The surface we are concerned with is a stretch of beta sheet, together with the loops and helices at its edges, on a bifunctional nicotinamide mononucleotide adenylyltransferase/ADP-ribose pyrophosphatase from Pseudomonadota. A 72-residue minibinder covered it with two helices. Every structure and every effect described here was computed, and none was measured.

Here is the target: MNYPRVGIGVLIFNNNKLLLGQRLGEHGHLTWGPPGGHLELGETFEMCAIRETQEETGLIISSPKVVAITNDVFDKERKHYVSIFLKAEYPSNQAIHIMEHDKVISWQWFSLHSLPEPLFLPLEHLIQEGYFMHNKGVTQYSSY

And here is the starting binder: DKDKDKKDKDKDDEEVWKEQLKLVIKAIKELVENGKVNAKSIKKVIKSLIQWFKGHDPEYAKELQKLLKKLQ

Co-folded model of the target and the binder:
């Protein structure tokens, strides 16, 4: 593949906690990451976020918004991703399910002060680039 | 639709990637215009894309270079 791949990550917040799942499979095995996946033919980022969230968790989110972009070069795997992060609110009247048992072990809520390790690399990059510190004050994201 | 994509996969893959990367450039511009992003982080993404596009599509690299200059 000669072009970077476009990945989607959906930051779902319930109060000051972020929804993360421990990944299974070929990519990011046993790392913790948000719902997400690859952008498909003809999709917008928002359509992909809604689709992937429903496919993986059963949650039906509305109005996800693009909030960040990371450049993710996997030196050992020789892969290049541009990851698009969208923010959504947890629809509190909906249960979270493990819809794809071969791809994720569990979905759990984590405080931004107590994130699990290891993180899925694009999420690690998002945090290292100060996304949450930039948004403290007037946003729903908490500061450290 | 999945069924229709199987016939032209190789050509459509390149066109899909170019379309998707155009969406990324649009999203970068919108984030910068709305002040919702750390300018240092976005410049790092743009610089990485410029380097990649120099070897694959120099026209897009030039577009990204113009965008980067506007952020300076």
């Amino acid at each position: 593949m000669n072009y970077p791949r476009v990945g989607i990550g959906v930051l779902i917040f319930n109060n000051n906690k972020l929804l993360l799942g421990q990944r299974l499979g070929e990519h990011g095995h046993l790392t913790w990451g948000p719902p997400g996946g690859h952008l498909e033919l003809g999709e917008t980022f928002e359509m992909c976020a809604i689709r992937e969230t429903q496919e993986e968790t059963g949650l039906i989110i509305s109005s996800p918004k693009v909030v960040a972009i990371t450049n993710d070069v996997f030196d050992k795997e020789r892969k290049h991703y541009v990851s698009i992060f969208l923010k959504a609110e947890y629809p509190s009247n909906q249960a979270i399910h493990i819809m794809e048992h071969d791809k994720v072990i569990s979905w759990q809520w984590f405080s931004l002060h107590s994130l699990p390790e290891p993180l899925f690399l694009p999420l690690e990059h998002l945090i290292q680039e100060g996304y949450f510190m930039h948004n403290k004050g007037v946003t729903q994201y908490s500061s450290y | 639709d999945k069924d229709k994509d199987k016939k032209d996969k190789d050509k459509d893959d390149e066109e899909v990637w170019k379309e998707q990367l155009k969406l990324v450039i649009k999203a970068i511009k919108e984030l910068v215009e709305n002040g919702k992003v750390n300018a240092k982080s976005i410049k790092k993404v743009i610089k990485s894309l410029i380097q990649w596009f120099k070897g694959h599509d120099p026209e897009y690299a030039k577009e990204l270079q113009k965008l980067l200059k506007k952020l300076q």

The binder's first helix ran from Trp17, beside target Tyr3 to Val6, past Gln20, Leu23 and Val24, to Leu31, on the target strand from Val66 to Ile69. Its second helix set Val45 against target Ile69 to Asn71, and Trp52 against Tyr3 and Pro4. This was our running best at the outset.

We begin with K18Y and V24I. Next to the running best, this design was predicted to bind the target far worse. In the first helix, binder Lys18 had no steady contact, and tyrosine only grazed target Tyr3. Binder Ile24 met target Val6 and Val82, as valine had. Its extra carbon may have crowded the sheet, but the contacts did not explain the loss, and neither mutation was tried alone.

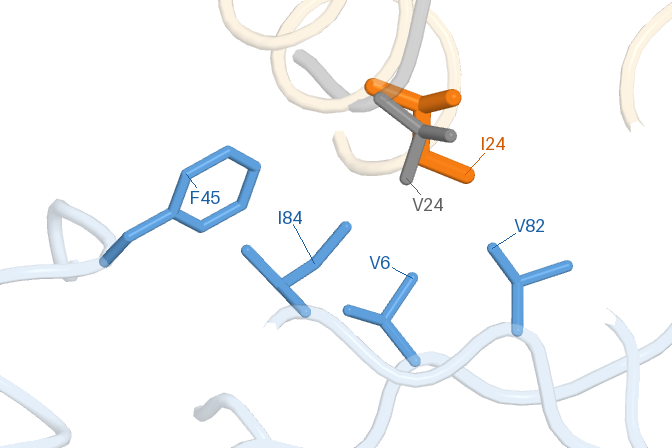
V24I near target Val6, Phe45, Val82 and Ile84, with the old side chain gray, the new one orange and the target's residues blue. In every panel, a dashed line is a polar contact in that particular model; some don't hold up in repeat predictions, and the text doesn't count them.

As a variant of the running best, W17M was modelled as about an equally effective binder. The binder's tryptophan had spread across target Tyr3, Pro4, Arg5 and Val6, whereas methionine reached only Tyr3, and binder Val24 picked up target Ile84. The large ring was apparently dispensable, but a tie left the running best unchanged.

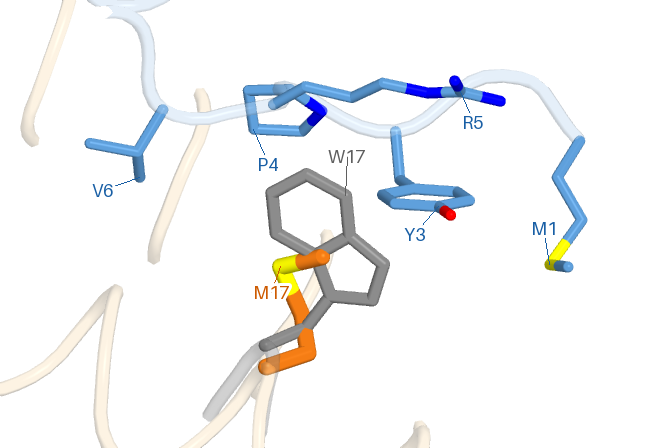
W17M beside target Tyr3, Pro4, Arg5 and Val6.

For E14K with V37T, essentially no effect on affinity was expected. Binder position 14, in the first helix, leaned on target Tyr3 with either charge, suggesting that charge mattered little there. In the binder's loop, Val37 had brushed target His134, and threonine found no steady partner.

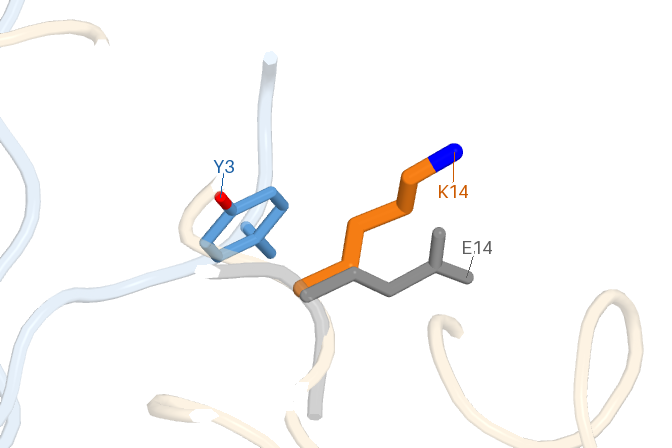
E14K beside target Tyr3.

With the running best as the baseline, W52D kept predicted affinity about level. The second helix gave up a ring that lay against target Tyr3 and Pro4 for an aspartate that hardly reached His80. The binder shifted, its Trp17 gaining target Val82 and its Val24 losing Val6. So this tryptophan, too, seemed replaceable.

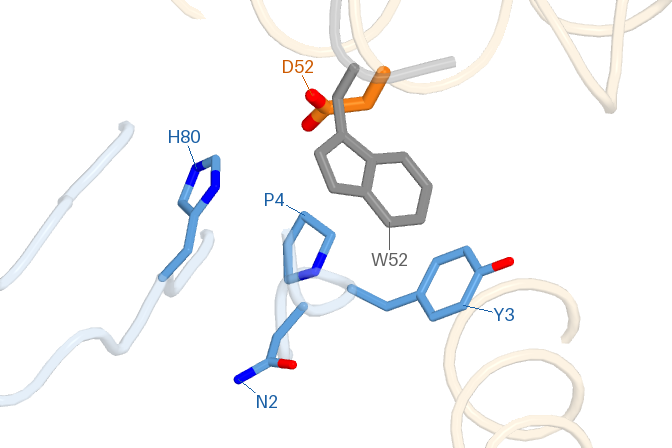
W52D among target Asn2, Tyr3, Pro4 and His80.

With L31Y introduced, the computed affinity held roughly steady. Binder Leu31 had lain along target Val66 to Ile69. In a shifted pose, tyrosine met target Phe45 and Val66 and hydrogen-bonded to Glu46, while binder Leu23 lost Phe45. The new contacts may simply have balanced those given up.

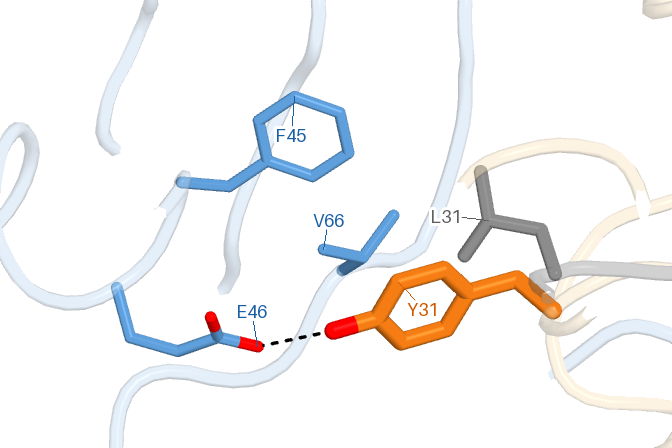
L31Y near target Phe45, Glu46 and Val66, with the old binder laid onto the new pose.

The next design paired L31F with G35F, and it was expected to bind far more weakly than the running best. Binder Leu31 had rested on the target strand, while Gly35, in the loop, had no steady contact. The variant could not be placed reliably, so we had no new contacts to read. Since position 31 had accepted tyrosine, losing the flexible glycine was a plausible cause, though an untested one.

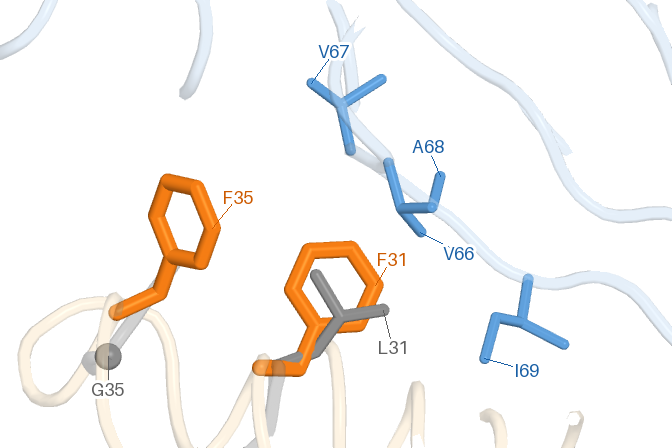
L31F and G35F with target Val66, Val67, Ala68 and Ile69.

Next to the running best, the L31M design was predicted to bind about equally well. Of the target stretch from Val66 to Ile69 that leucine had covered, methionine kept only Ile69. Elsewhere, binder Val24 gained target Ile84 and binder Trp17 lost Pro4. Full coverage of that strand did not appear essential.

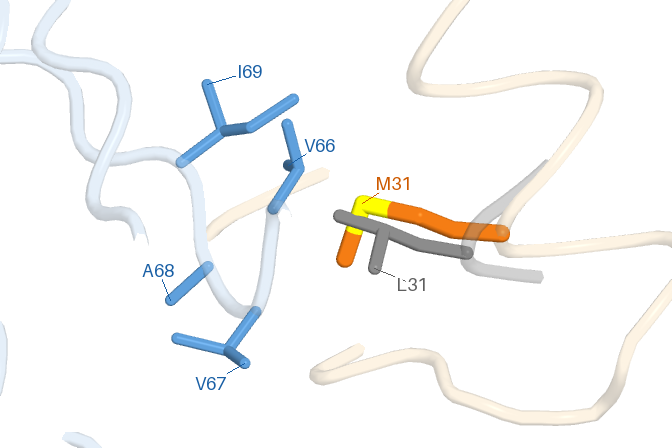
L31M beside the target strand from Val66 to Ile69.

As a variant of the running best, V16L with L21E was a comparable binder in the predictions. In the first helix, Leu16 kept valine's contact with target Leu41 and added Arg5, while position 21 had no steady contact before or after. The pose moved and binder Val24 lost target Val6, perhaps offsetting the longer reach.

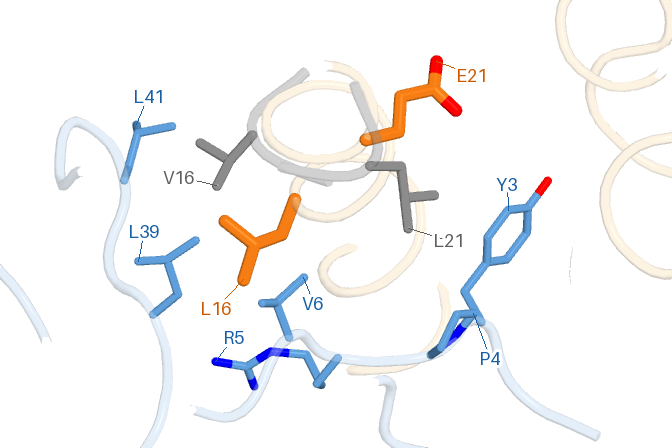
V16L and L21E with target residues including Arg5, Val6, Leu39 and Leu41.

The predicted effect of V16Y on affinity was strongly detrimental. Binder Val16 had sat against Leu41 in a target loop, and with tyrosine no dependable pose emerged. Leucine had been tolerated here, so one reading is that the site had room for an aliphatic side chain but not for a long, rigid ring.

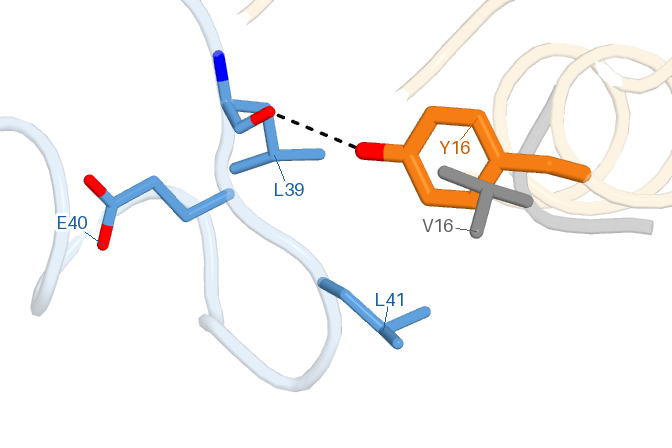
V16Y with target Leu39, Glu40 and Leu41.

Taking the running best as the baseline, K36L with W52Y left modelled affinity about where it was. Lys36, in the binder's loop, had skimmed target Val67, and leucine made no lasting contact. Binder Tyr52 kept target Tyr3 but let go of Pro4, consistent with the tolerance already seen at that position. The starting design was still the running best.

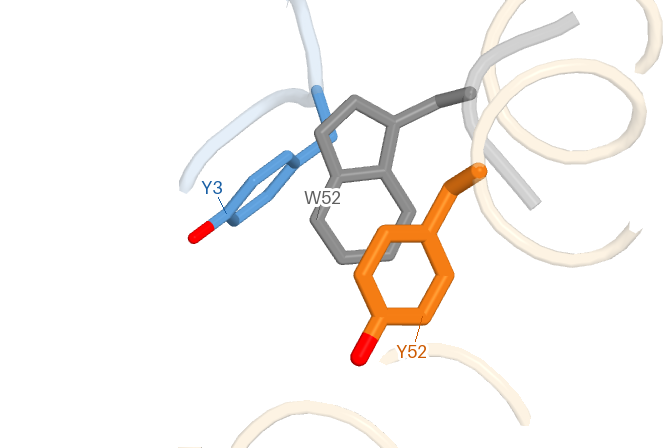
W52Y beside target Tyr3, with the old binder laid onto the new pose.

With L23M introduced, the predicted affinity rose. Leu23, in the binder's first helix, had touched target Phe45, and methionine held that contact while reaching Leu39 and Thr44 as well. A longer, unbranched side chain probably followed this largely nonpolar patch more closely. Binder Val24 also gained target Ile84, and binder Trp17 lost Pro4 but hydrogen-bonded to Tyr3. This design became the running best.

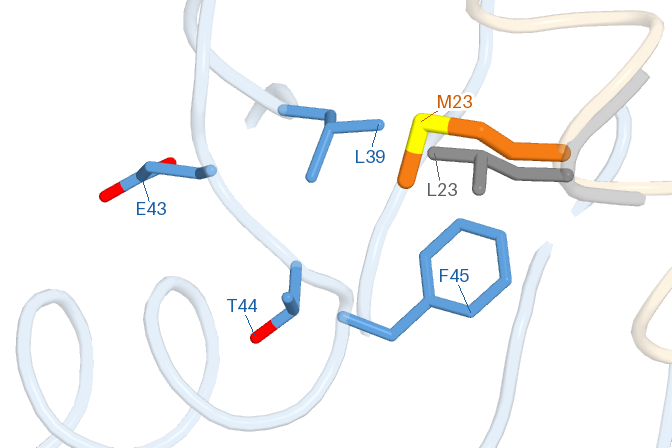
L23M among target Leu39, Glu43, Thr44 and Phe45.

The L49R design, compared with that running best, was expected to bind far more weakly. Leu49, in the binder's second helix, had rested on target Pro4, and the arginine variant had no trustworthy placement. A long, charged side chain likely made a poor substitute in a nonpolar contact, and it may also have disturbed the binder's own fold.

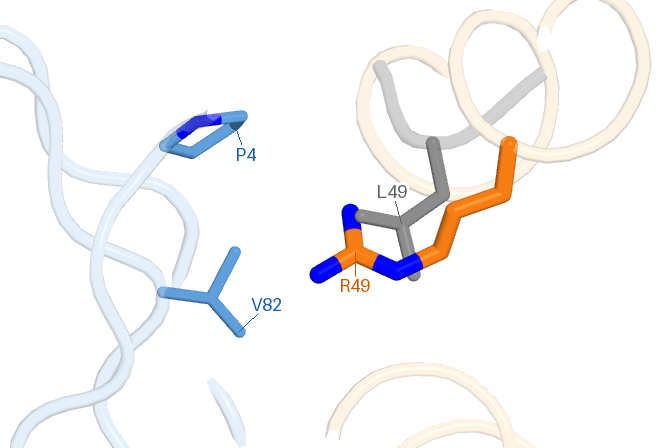
L49R with target Pro4 and Val82.

Next to the running best, the design with W17F and Q20W was predicted to bind far worse. Binder Gln20 had hydrogen-bonded to the backbone of target Leu39. Tryptophan spread over target Val6 and Leu39 to Leu41, but lacked that bond. At binder position 17, phenylalanine touched target Tyr3, Pro4 and Val82, losing Arg5 and the hydrogen bond to Tyr3, and the pose shifted. Because position 17 had tolerated methionine, I suspected the loss of glutamine, although the pair could not settle it.

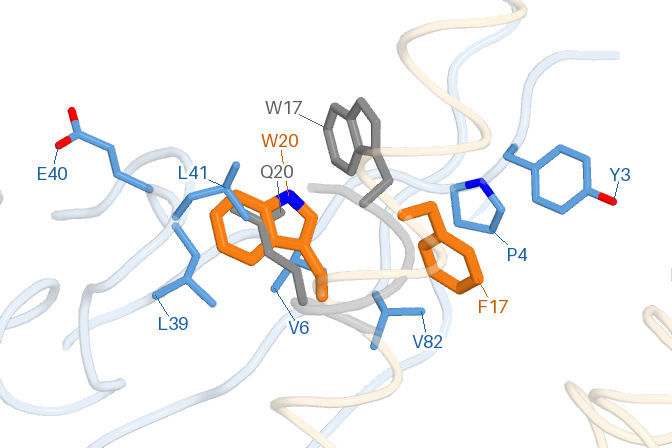
Q20W and W17F among target Tyr3, Pro4, Val6, Leu39, Glu40, Leu41 and Val82.

As a variant of the running best, W17M with A39R was modelled as a stronger binder. Binder Met17 kept tryptophan's contact with target Arg5 and gave up Tyr3. Binder position 39, in the second helix, had no steady contact as alanine or arginine. These contacts did not explain the gain. W17M alone had been neutral, but that was before L23M, so neither mutation could take the credit. Both joined the running best.

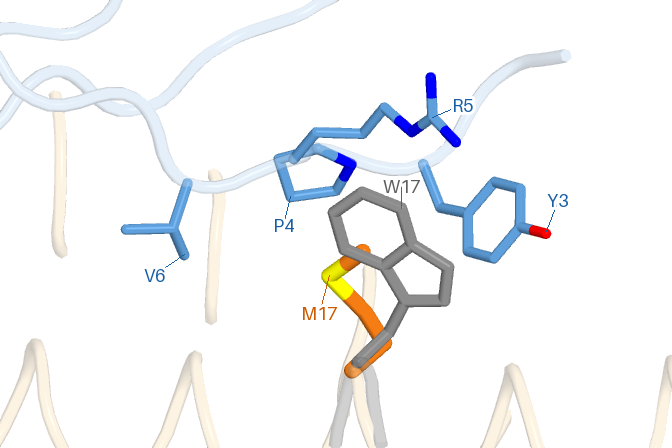
W17M near target Tyr3, Pro4, Arg5 and Val6.

The computed effect of M17D with I42M on affinity was detrimental. Binder Met17 had lain against target Arg5, yet aspartate, despite its complementary charge, found no steady partner. In the second helix, Met42 settled against target Ile69, which isoleucine had only grazed. The pose shifted, taking binder Val16 from target Leu41 to Tyr3. Position 17 may have needed some nonpolar bulk, though either mutation could have been responsible, and neither was kept.

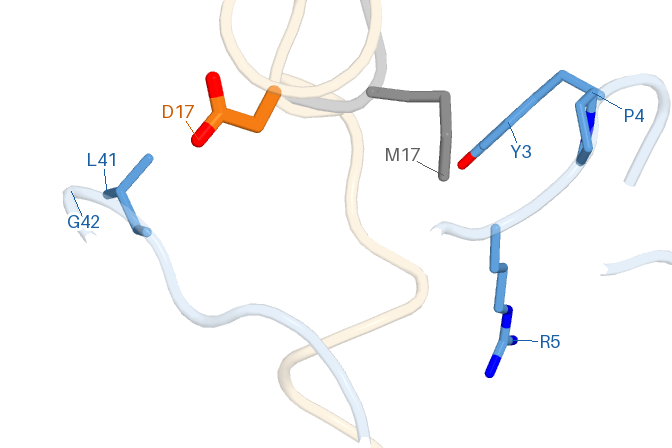
M17D near target Tyr3, Pro4, Arg5, Leu41 and Gly42.

With the running best as the baseline, N34T with V37Q raised predicted affinity. Binder position 34, at the end of the first helix, had no steady contact either way. Val37 had none in the running best, but glutamine reached from the loop to target Ala68, hydrogen-bonding to Glu129 and the backbone of Ile69. An amide can both donate and accept hydrogen bonds, which made V37Q the likelier contributor, although it was never tried alone. Both mutations were kept.

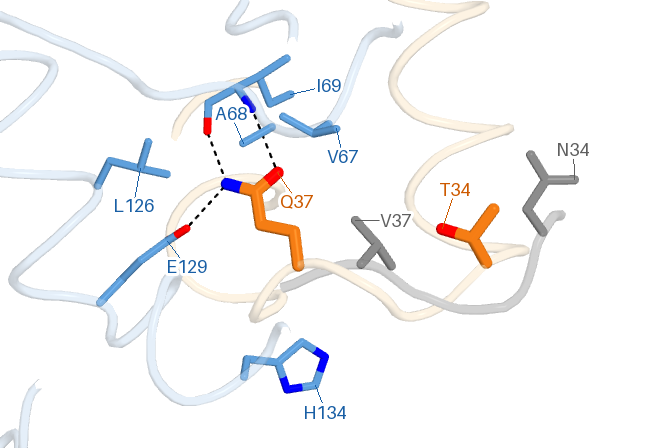
V37Q and N34T with target residues including Ala68, Ile69, Glu129 and His134.

That design, carrying W17M, L23M, N34T, V37Q and A39R, was the best overall, and it was predicted to bind far better than the start.

Here is its sequence: DKDKDKKDKDKDDEEVMKEQLKMVIKAIKELVETGKQNRKSIKKVIKSLIQWFKGHDPEYAKELQKLLKKLQ

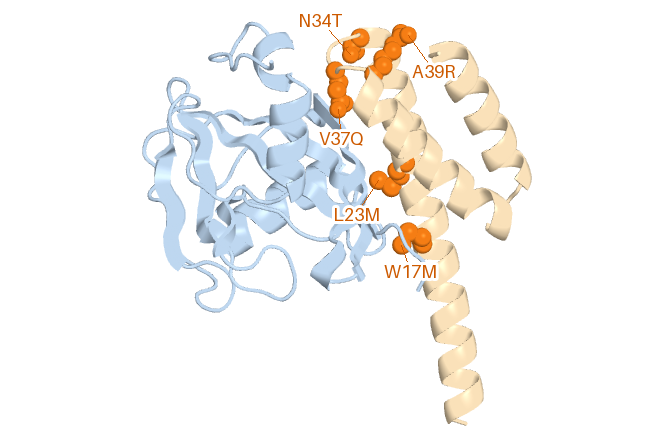
The final complex, with the target pale blue, the binder pale orange and the side chains that differ from the start as orange spheres.

So what did this target want from a binder? The predictions favored a nonpolar center: binder Val24 on target Val6, Val82 and Ile84, binder Ile28, Leu31 and Val45 around target Ile69, and a flexible methionine at binder position 23 reaching target Leu39, Thr44 and Phe45. Around that center they favored hydrogen bonds, from binder Gln20 to the backbone of target Leu39, and from binder Gln37 to target Glu129 and the Ile69 backbone. Binder Ser41 also bonded to target Glu129, and binder Ser48 to Asn71 and His80, though neither serine was varied. Binder position 17 accepted methionine or tryptophan, and positions 31 and 52 were forgiving.

The predictions argued against tyrosine at binder position 16 and arginine at 49. Less certainly, because those mutations came in pairs, they also argued against enlarging the binder's Val24, replacing its Gln20 or Gly35 with an aromatic residue, or putting aspartate at position 17.